Q: The target is archease from Candidatus Bathyarchaeota archaeon.

Its sequence is: MPKDPERGYKFLEHTSDAYVEAWAPTFEEAFVESANAFYQTMLSLENVQPKREEQIQVVGHDEKELLFNWLETLLLRFDIDGMAYSTFRINPISRRTPPLKLRATIGGEAYSREKHGAKVEIKGITYHLMTIDKHANRVTIRFILDL

The starting minibinder is: EISFYFVFVSREKGYQRLMLMDSENSFYFVYRDYEKSLRIVIKKRGNEFYVFMRKKSVKKLIKITKEQYDELIELAKEGKLTQDEVYEIVKKNQ

Co-folded model of the target and the binder:
Amino acid sequence: MPKDPERGYKFLEHTSDAYVEAWAPTFEEAFVESANAFYQTMLSLENVQPKREEQIQVVGHDEKELLFNWLETLLLRFDIDGMAYSTFRINPISRRTPPLKLRATIGGEAYSREKHGAKVEIKGITYHLMTIDKHANRVTIRFILDL
Amino acid sequence: EISFYFVFVSREKGYQRLMLMDSENSFYFVYRDYEKSLRIVIKKRGNEFYVFMRKKSVKKLIKITKEQYDELIELAKEGKLTQDEVYEIVKKNQ
């Protein structure tokens, strides 16, 4: 009986912060699951409709920096421009020559407390306990969201 | 409409450069000091300019002039941007 689907995320035990584990068959899909976990920490992600699409590019000098900047971009759009996203299409990420570049099309809408709820506030992304573990058919990432 | 976003990061000085573009040419410069739980974002959207500051749970979004924007960007590029310098610059126009 499969307890863990092919892709997903879960919140691990932690006293004060959100400790996320996200996984998928590919690196890019694991980043999508990290974004899902990010929004689910703050709001009811199931209520976010992809009414507006936007394209983004994120760079990093290694994979952890790329993950950090990916999540930081989402946090900035939320904090500054009041946007929440529920769909993420990430193009294949080049890993041959740093800096690594992530290009994505993200879909979402303006955040509304009435529609999307308000769970907890994320103060920042951290490198603390951040890991990226790659296997042939599975990429697992873990990271802390500072609450 | 199509929006373009750019991110550039330097870890050595706690400086992050995040460039976000949408149909109104918005983009952001990000400065982050992890030891102080401080984030400063210098934003341009068309002819409007802002500084966003967050320290822990306290958030401020302050509309600024183009002159203040240019000064903040130069400090950020030089790795000299601090919370006190941001307050000093925005204080001058009030």

A: All structures and binding outcomes here are computed predictions, not measurements.

Q: Is the effect of the binder swaps Y50→K/S57→D on affinity positive, negative, or null?

A: Positive, and predicted to be large. On strand 5, K50 reaches target I80, where tyrosine made no lasting contact. Loop residue D57 turns a faint touch on target K123 into a salt bridge. The binder also shifts, so neither swap can take sole credit. This becomes the template, the best design so far, on which new swaps are made.

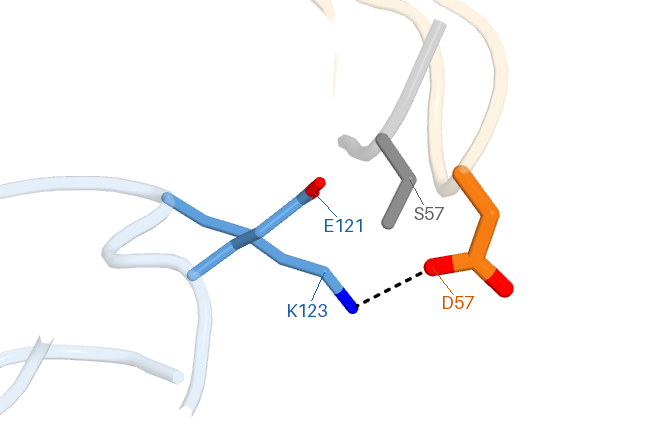
S57→D beside target E121 and K123, with the old side chain gray, the new one orange and target residues blue. Each close-up shows one of several predicted models, with close polar atoms joined by dashes; the text follows the consensus of the predictions, so the two can differ.

Q: Does the binder bind the target better with Y5→V/M19→S/R39→L/K59→Y?

A: No, it is predicted to bind worse, and the template stays. Leucine at 39, on strand 4, rests against target L76 but cannot replace arginine's salt bridges to target E72 and D79. Y59 gives up the bridge to target E121, and S19 loses methionine's packing against target N69 and E72. Position 5 is marginal either way. Removing positive charge opposite an acidic surface is a plausible cost.

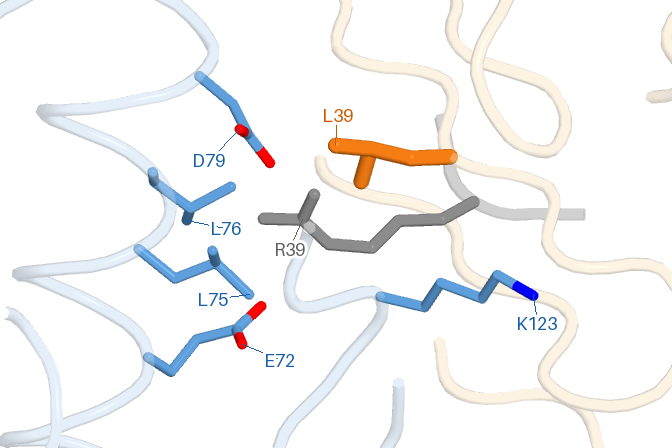
R39→L with target E72, L75, L76, D79 and K123.

Q: Is the V30→P variant a weaker or stronger partner for the target?

A: Weaker, the prediction suggests, so valine stays. V30 lies against target L76, whereas proline has no stable contact and the binder docks differently. Proline lacks a backbone amide hydrogen and may distort strand 3.

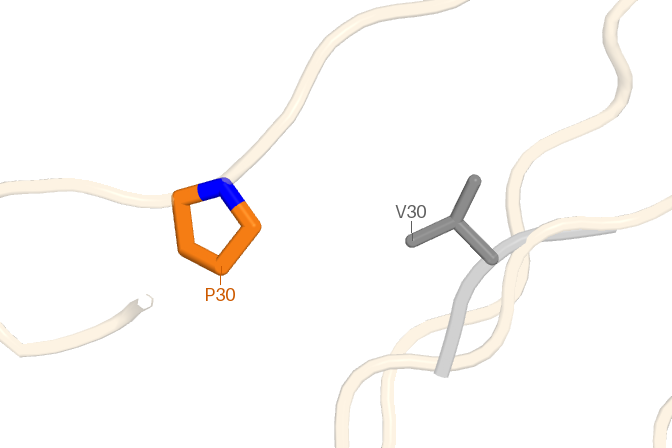
V30→P, with the old binder laid onto the new pose.

Q: Give me a call on Y34→V/R54→K/D57→R/K59→M: keep, cut, or indifferent?

A: Cut; predicted binding worsens sharply. R57 pairs with target E121 in place of K123, M59 loses its bridge to E121, and K54 adds one to target D79. Loop position 34 had little contact to lose. As the binder shifts, its K43, K50 and L61 all leave target I80, which may outweigh the new charge pairs.

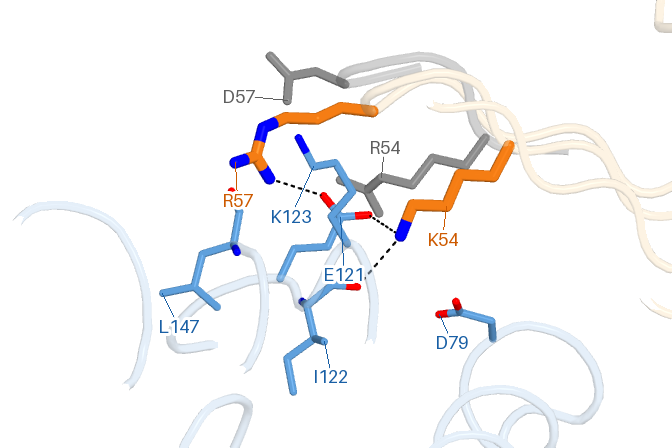
R54→K/D57→R with target D79, E121, I122, K123 and L147.

Q: Is the effect of E1→V/Y28→S/K43→E/K56→Q positive, negative, or null?

A: Strongly negative in the prediction, so these are dropped. Y28, on strand 3, covers target L76, I80 and D81 and hydrogen-bonds to D81; serine does none of this. E43 puts a negative charge beside that same aspartate, where lysine made a salt bridge. Both are likelier causes than the peripheral loop swaps at 1 and 56.

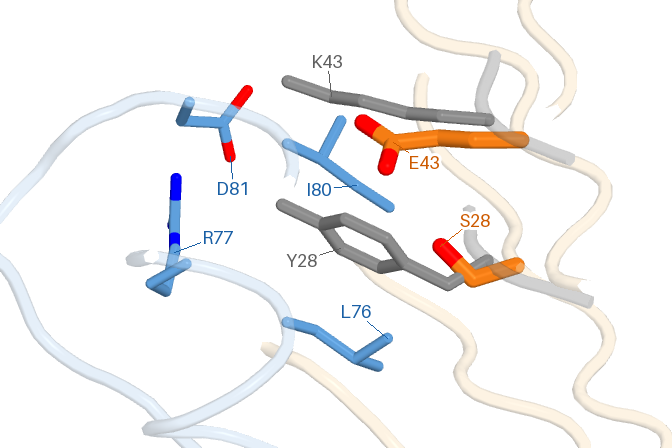
Y28→S/K43→E with target L76, R77, I80 and D81.

Q: Does the binder do better with M21→I/R39→K/K43→A/K50→Y?

A: No, modelled binding is worse, and the template holds. A43 loses the bridge to target D81, and neither it nor Y50 sits firmly against target I80 as the lysines did. K39 keeps target E72 but not D79, while loop position 21 leaves target I56. This trial cannot separate those losses.

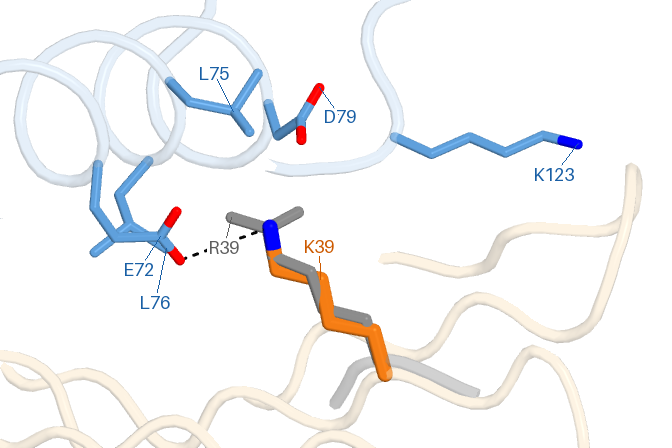
R39→K with target E72, L75, L76, D79 and K123.

Q: Is the variant with R39→K alone a weaker or stronger partner?

A: Apparently neither, as computed, so the template keeps arginine. Lysine still bridges to target E72, though it lets go of D79 and L75. A positive charge reaching E72 may be enough here, which points to the other swaps for the previous trial's decline.

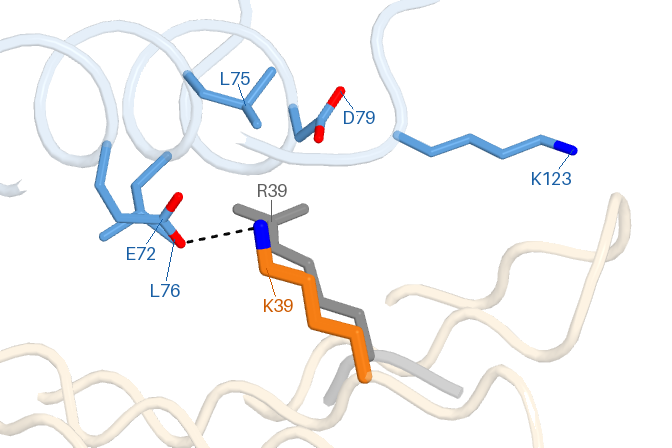
R39→K alone, with target E72, L75, L76, D79 and K123.

Q: What is your call on K43→G: keep, cut, or indifferent?

A: Keep; predicted binding improves, and G43 joins the template. This strand 4 position gives up its bridge to target D81 and most of its contact with I80, but binder K50 gains a hydrogen bond to the I80 backbone. Removing the side chain may let K50 settle better. The earlier alanine variant had no K50 to benefit, and glutamate brought a repulsive charge.

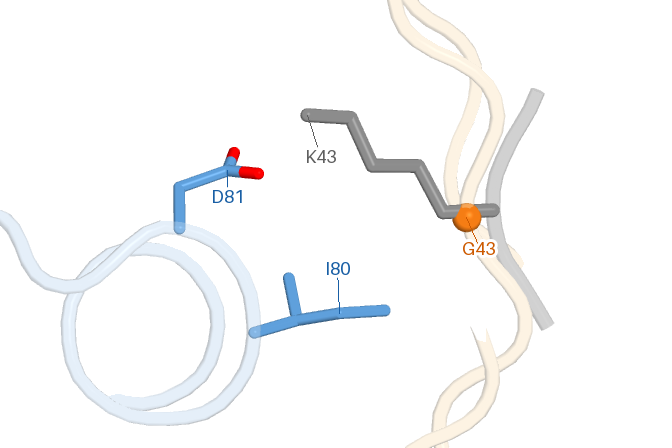
K43→G beside target I80 and D81.

Q: Is the effect of F52→L on affinity positive, negative, or null?

A: Negative, by a wide predicted margin, so F52 stays. Both side chains lie against target D79 and I80 from strand 5, so the contacts do not explain the drop. Perhaps the broad, flat ring fits this patch more closely than branched leucine.

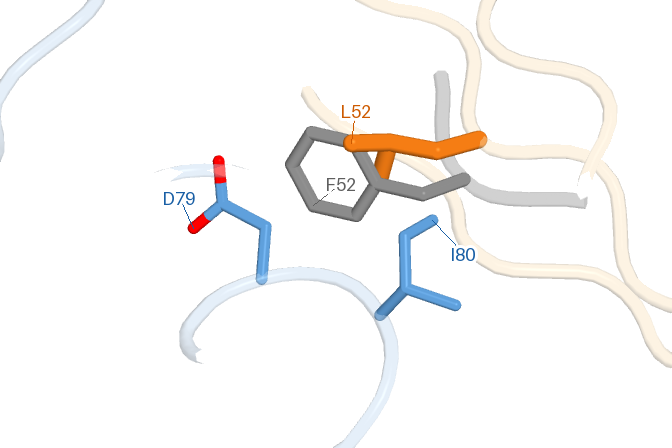
F52→L beside target D79 and I80.

Q: Does the binder bind better with D22→P?

A: No, it is predicted to bind about the same. Neither residue engages the target consistently from this loop, and the swap is not carried forward.

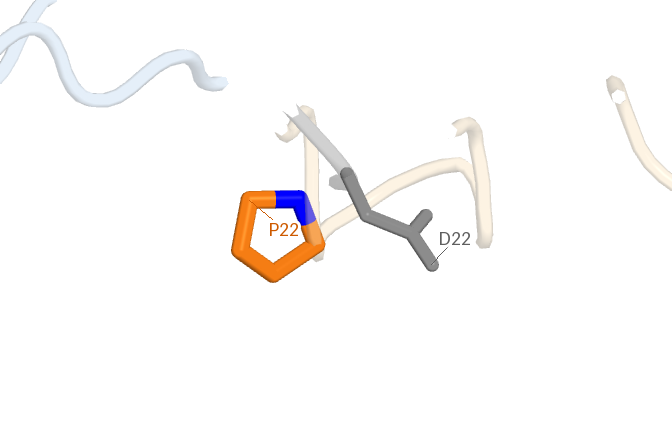
D22→P in a binder loop.

Q: Does R17→V/R39→Y/R45→N/R54→K make a weaker or stronger partner?

A: Much weaker, it appears from the model, so the template stands. Y39 hydrogen-bonds to target E72 but forfeits the salt bridges to E72 and D79. N45, also on strand 4, trades a bridge to target D81 for a hydrogen bond. K54 switches from target E121 to D79, and position 17 stays out of contact. Neutral partners may serve these acids less well than charged ones.

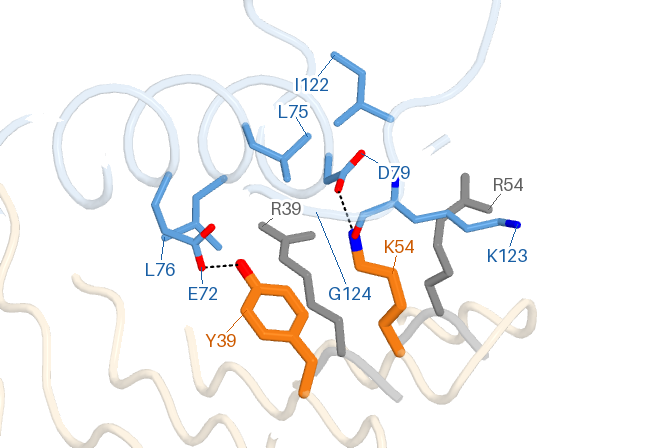
R39→Y/R54→K with target E72, L75, L76, D79, I122, K123 and G124.

Q: Give me a call on K77→V: keep, cut, or indifferent?

A: Indifferent; computed binding is flat, and lysine remains. Binder position 77 is on helix 1, where neither side chain makes lasting contact with the target.

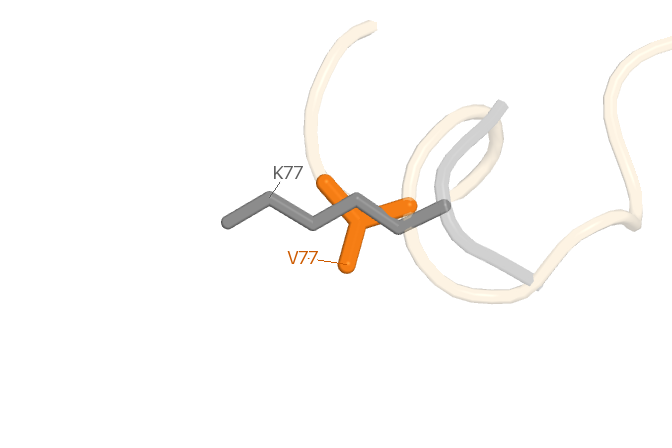
K77→V on the binder's helix 1.

Q: Is the effect of E1→A/Y5→N/R39→H/K59→F positive, negative, or null?

A: Heavily negative, as predicted, and none is kept. The binder shifts and all four new residues are disengaged. Y5 only grazed the target, but salt bridges vanish from position 1 to target R103, from 39 to target E72 and D79, and from 59 to target E121. Histidine is short and mostly uncharged, so it probably cannot stand in for arginine as lysine does.

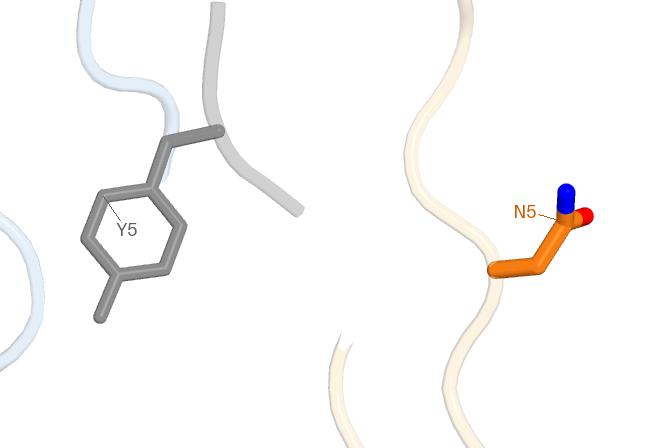
Y5→N, with the old binder laid onto the new pose.

Q: Is binding better with M21→T/F52→N/K56→D/K59→R?

A: No, it is expected to be far worse, leaving the template unchanged. N52 still meets target D79 and I80 and adds a hydrogen bond to the D79 backbone, but offers little nonpolar surface. R59, on strand 6, bridges to target D79 instead of E121. Positions 21 and 56 hardly participate. Given the leucine result, losing the ring at 52 is the leading suspect.

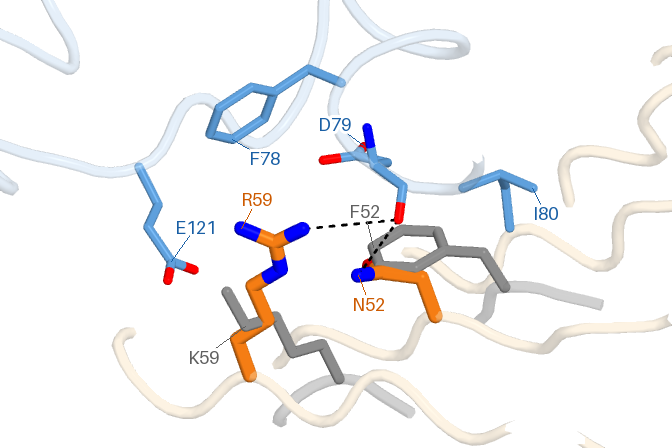
F52→N/K59→R with target F78, D79, I80 and E121.

Q: Is the Y28→F variant a weaker or stronger partner?

A: Weaker, according to the prediction, so tyrosine stays. The ring still covers target L76, I80 and D81, but without the hydroxyl its hydrogen bond to D81 is gone. Binder K50 also loses its bond to the target I80 backbone. Packing alone seems insufficient at 28.

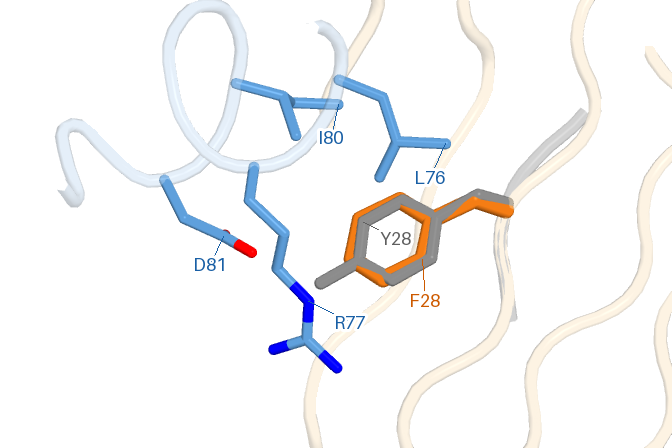
Y28→F with target L76, R77, I80 and D81.

Q: And L18→N/D22→P/S26→D/K56→G: keep, cut, or indifferent?

A: Keep; modelled binding improves, and all four enter the template. Three previously idle positions engage. N18, on strand 2, hydrogen-bonds to target N69. P22 nestles against target I56, T73 and R77, with a backbone hydrogen bond to Q57. D26, on strand 3, bridges to target R77 despite lying near target E54. Position 56 still only brushes target K123. Proline alone made no difference, so any benefit from it seems to depend on its companions.

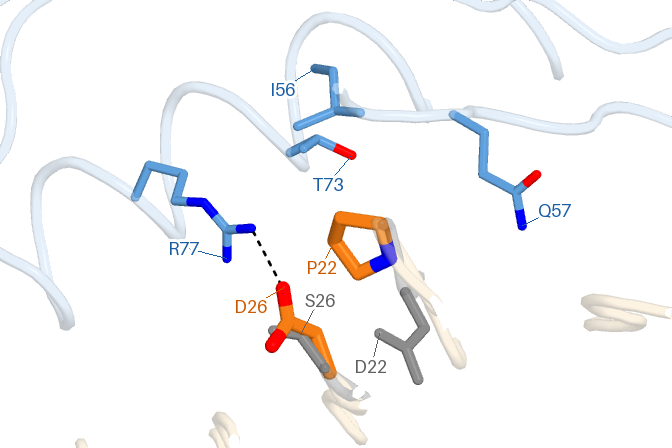
D22→P/S26→D with target I56, Q57, T73 and R77, the old binder laid onto the new pose.

Q: Is the effect of F4→Y/L20→V/Y34→R/K50→A positive, negative, or null?

A: Negative, with a large predicted loss, so these are discarded. On strand 2, the shorter V20 keeps target N69 but loses E72 and L76. A50 gives up both packing and hydrogen bonding with target I80. R34 finds salt bridges to target D17 and D146, but the binder shifts, and its N18 and P22 lose their hydrogen bonds to the target. Position 4 stays uninvolved. The new bridges apparently cannot make up for these losses.

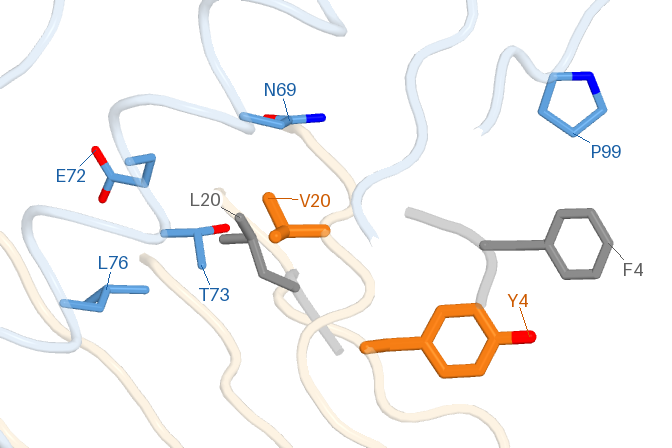
F4→Y/L20→V with target N69, E72, T73, L76 and P99.

Q: Does the binder bind the target better with Y69→F?

A: No, about the same in the prediction, so tyrosine is retained. Binder position 69, on helix 1, has no sustained target contact with either ring.

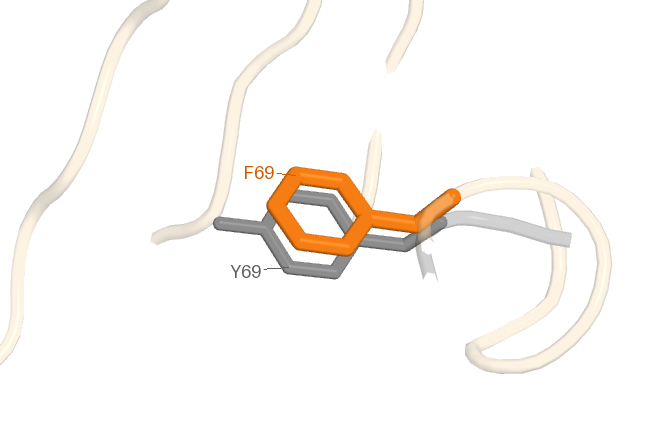
Y69→F on the binder's helix 1.

Q: Which design comes out best overall?

A: The template carrying L18→N/D22→P/S26→D/K43→G/Y50→K/K56→G/S57→D. It is predicted to bind far better than the start, and its interface is modelled with confidence.

Its sequence is: EISFYFVFVSREKGYQRNMLMPSENDFYFVYRDYEKSLRIVIGKRGNEFKVFMRKGDVKKLIKITKEQYDELIELAKEGKLTQDEVYEIVKKNQ

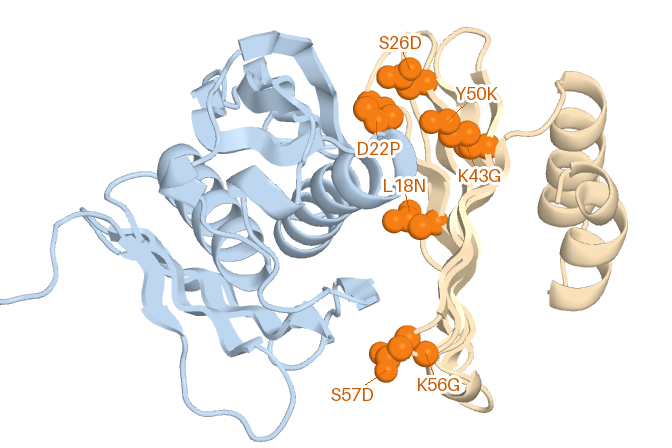
The whole final complex, with the target pale blue, the binder pale orange and side chains that differ from the start as orange spheres.

Q: What does this target want from a binder?

A: The predictions favor a sheet that covers the target's helical L76 and I80, with complementary charges around that patch. The clearest evidence comes from single swaps in the binder: position 52 prefers phenylalanine to leucine, 28 prefers tyrosine with its hydroxyl, and 30 prefers valine to proline. Glycine beats lysine at 43, possibly by making room for K50 at target I80.

Around that core, they favor arginine or lysine at binder 39, facing target E72. With evidence only from grouped swaps, they also favor binder R45 facing target D81, R54 and K59 facing target E121, and aspartates at 26 and 57 facing target R77 and K123, respectively. The same caution applies to binder L20 and P22, which extend the packing, and N18, which hydrogen-bonds to target N69.

The predictions argue against proline at 30, losing the rings at 28 or 52, and combinations that neutralize 39 and 59, put an acid at 43 or pull the binder away from target I80. The swaps tried on the binder's helix offer no predicted gain, and a new salt bridge does not guarantee one.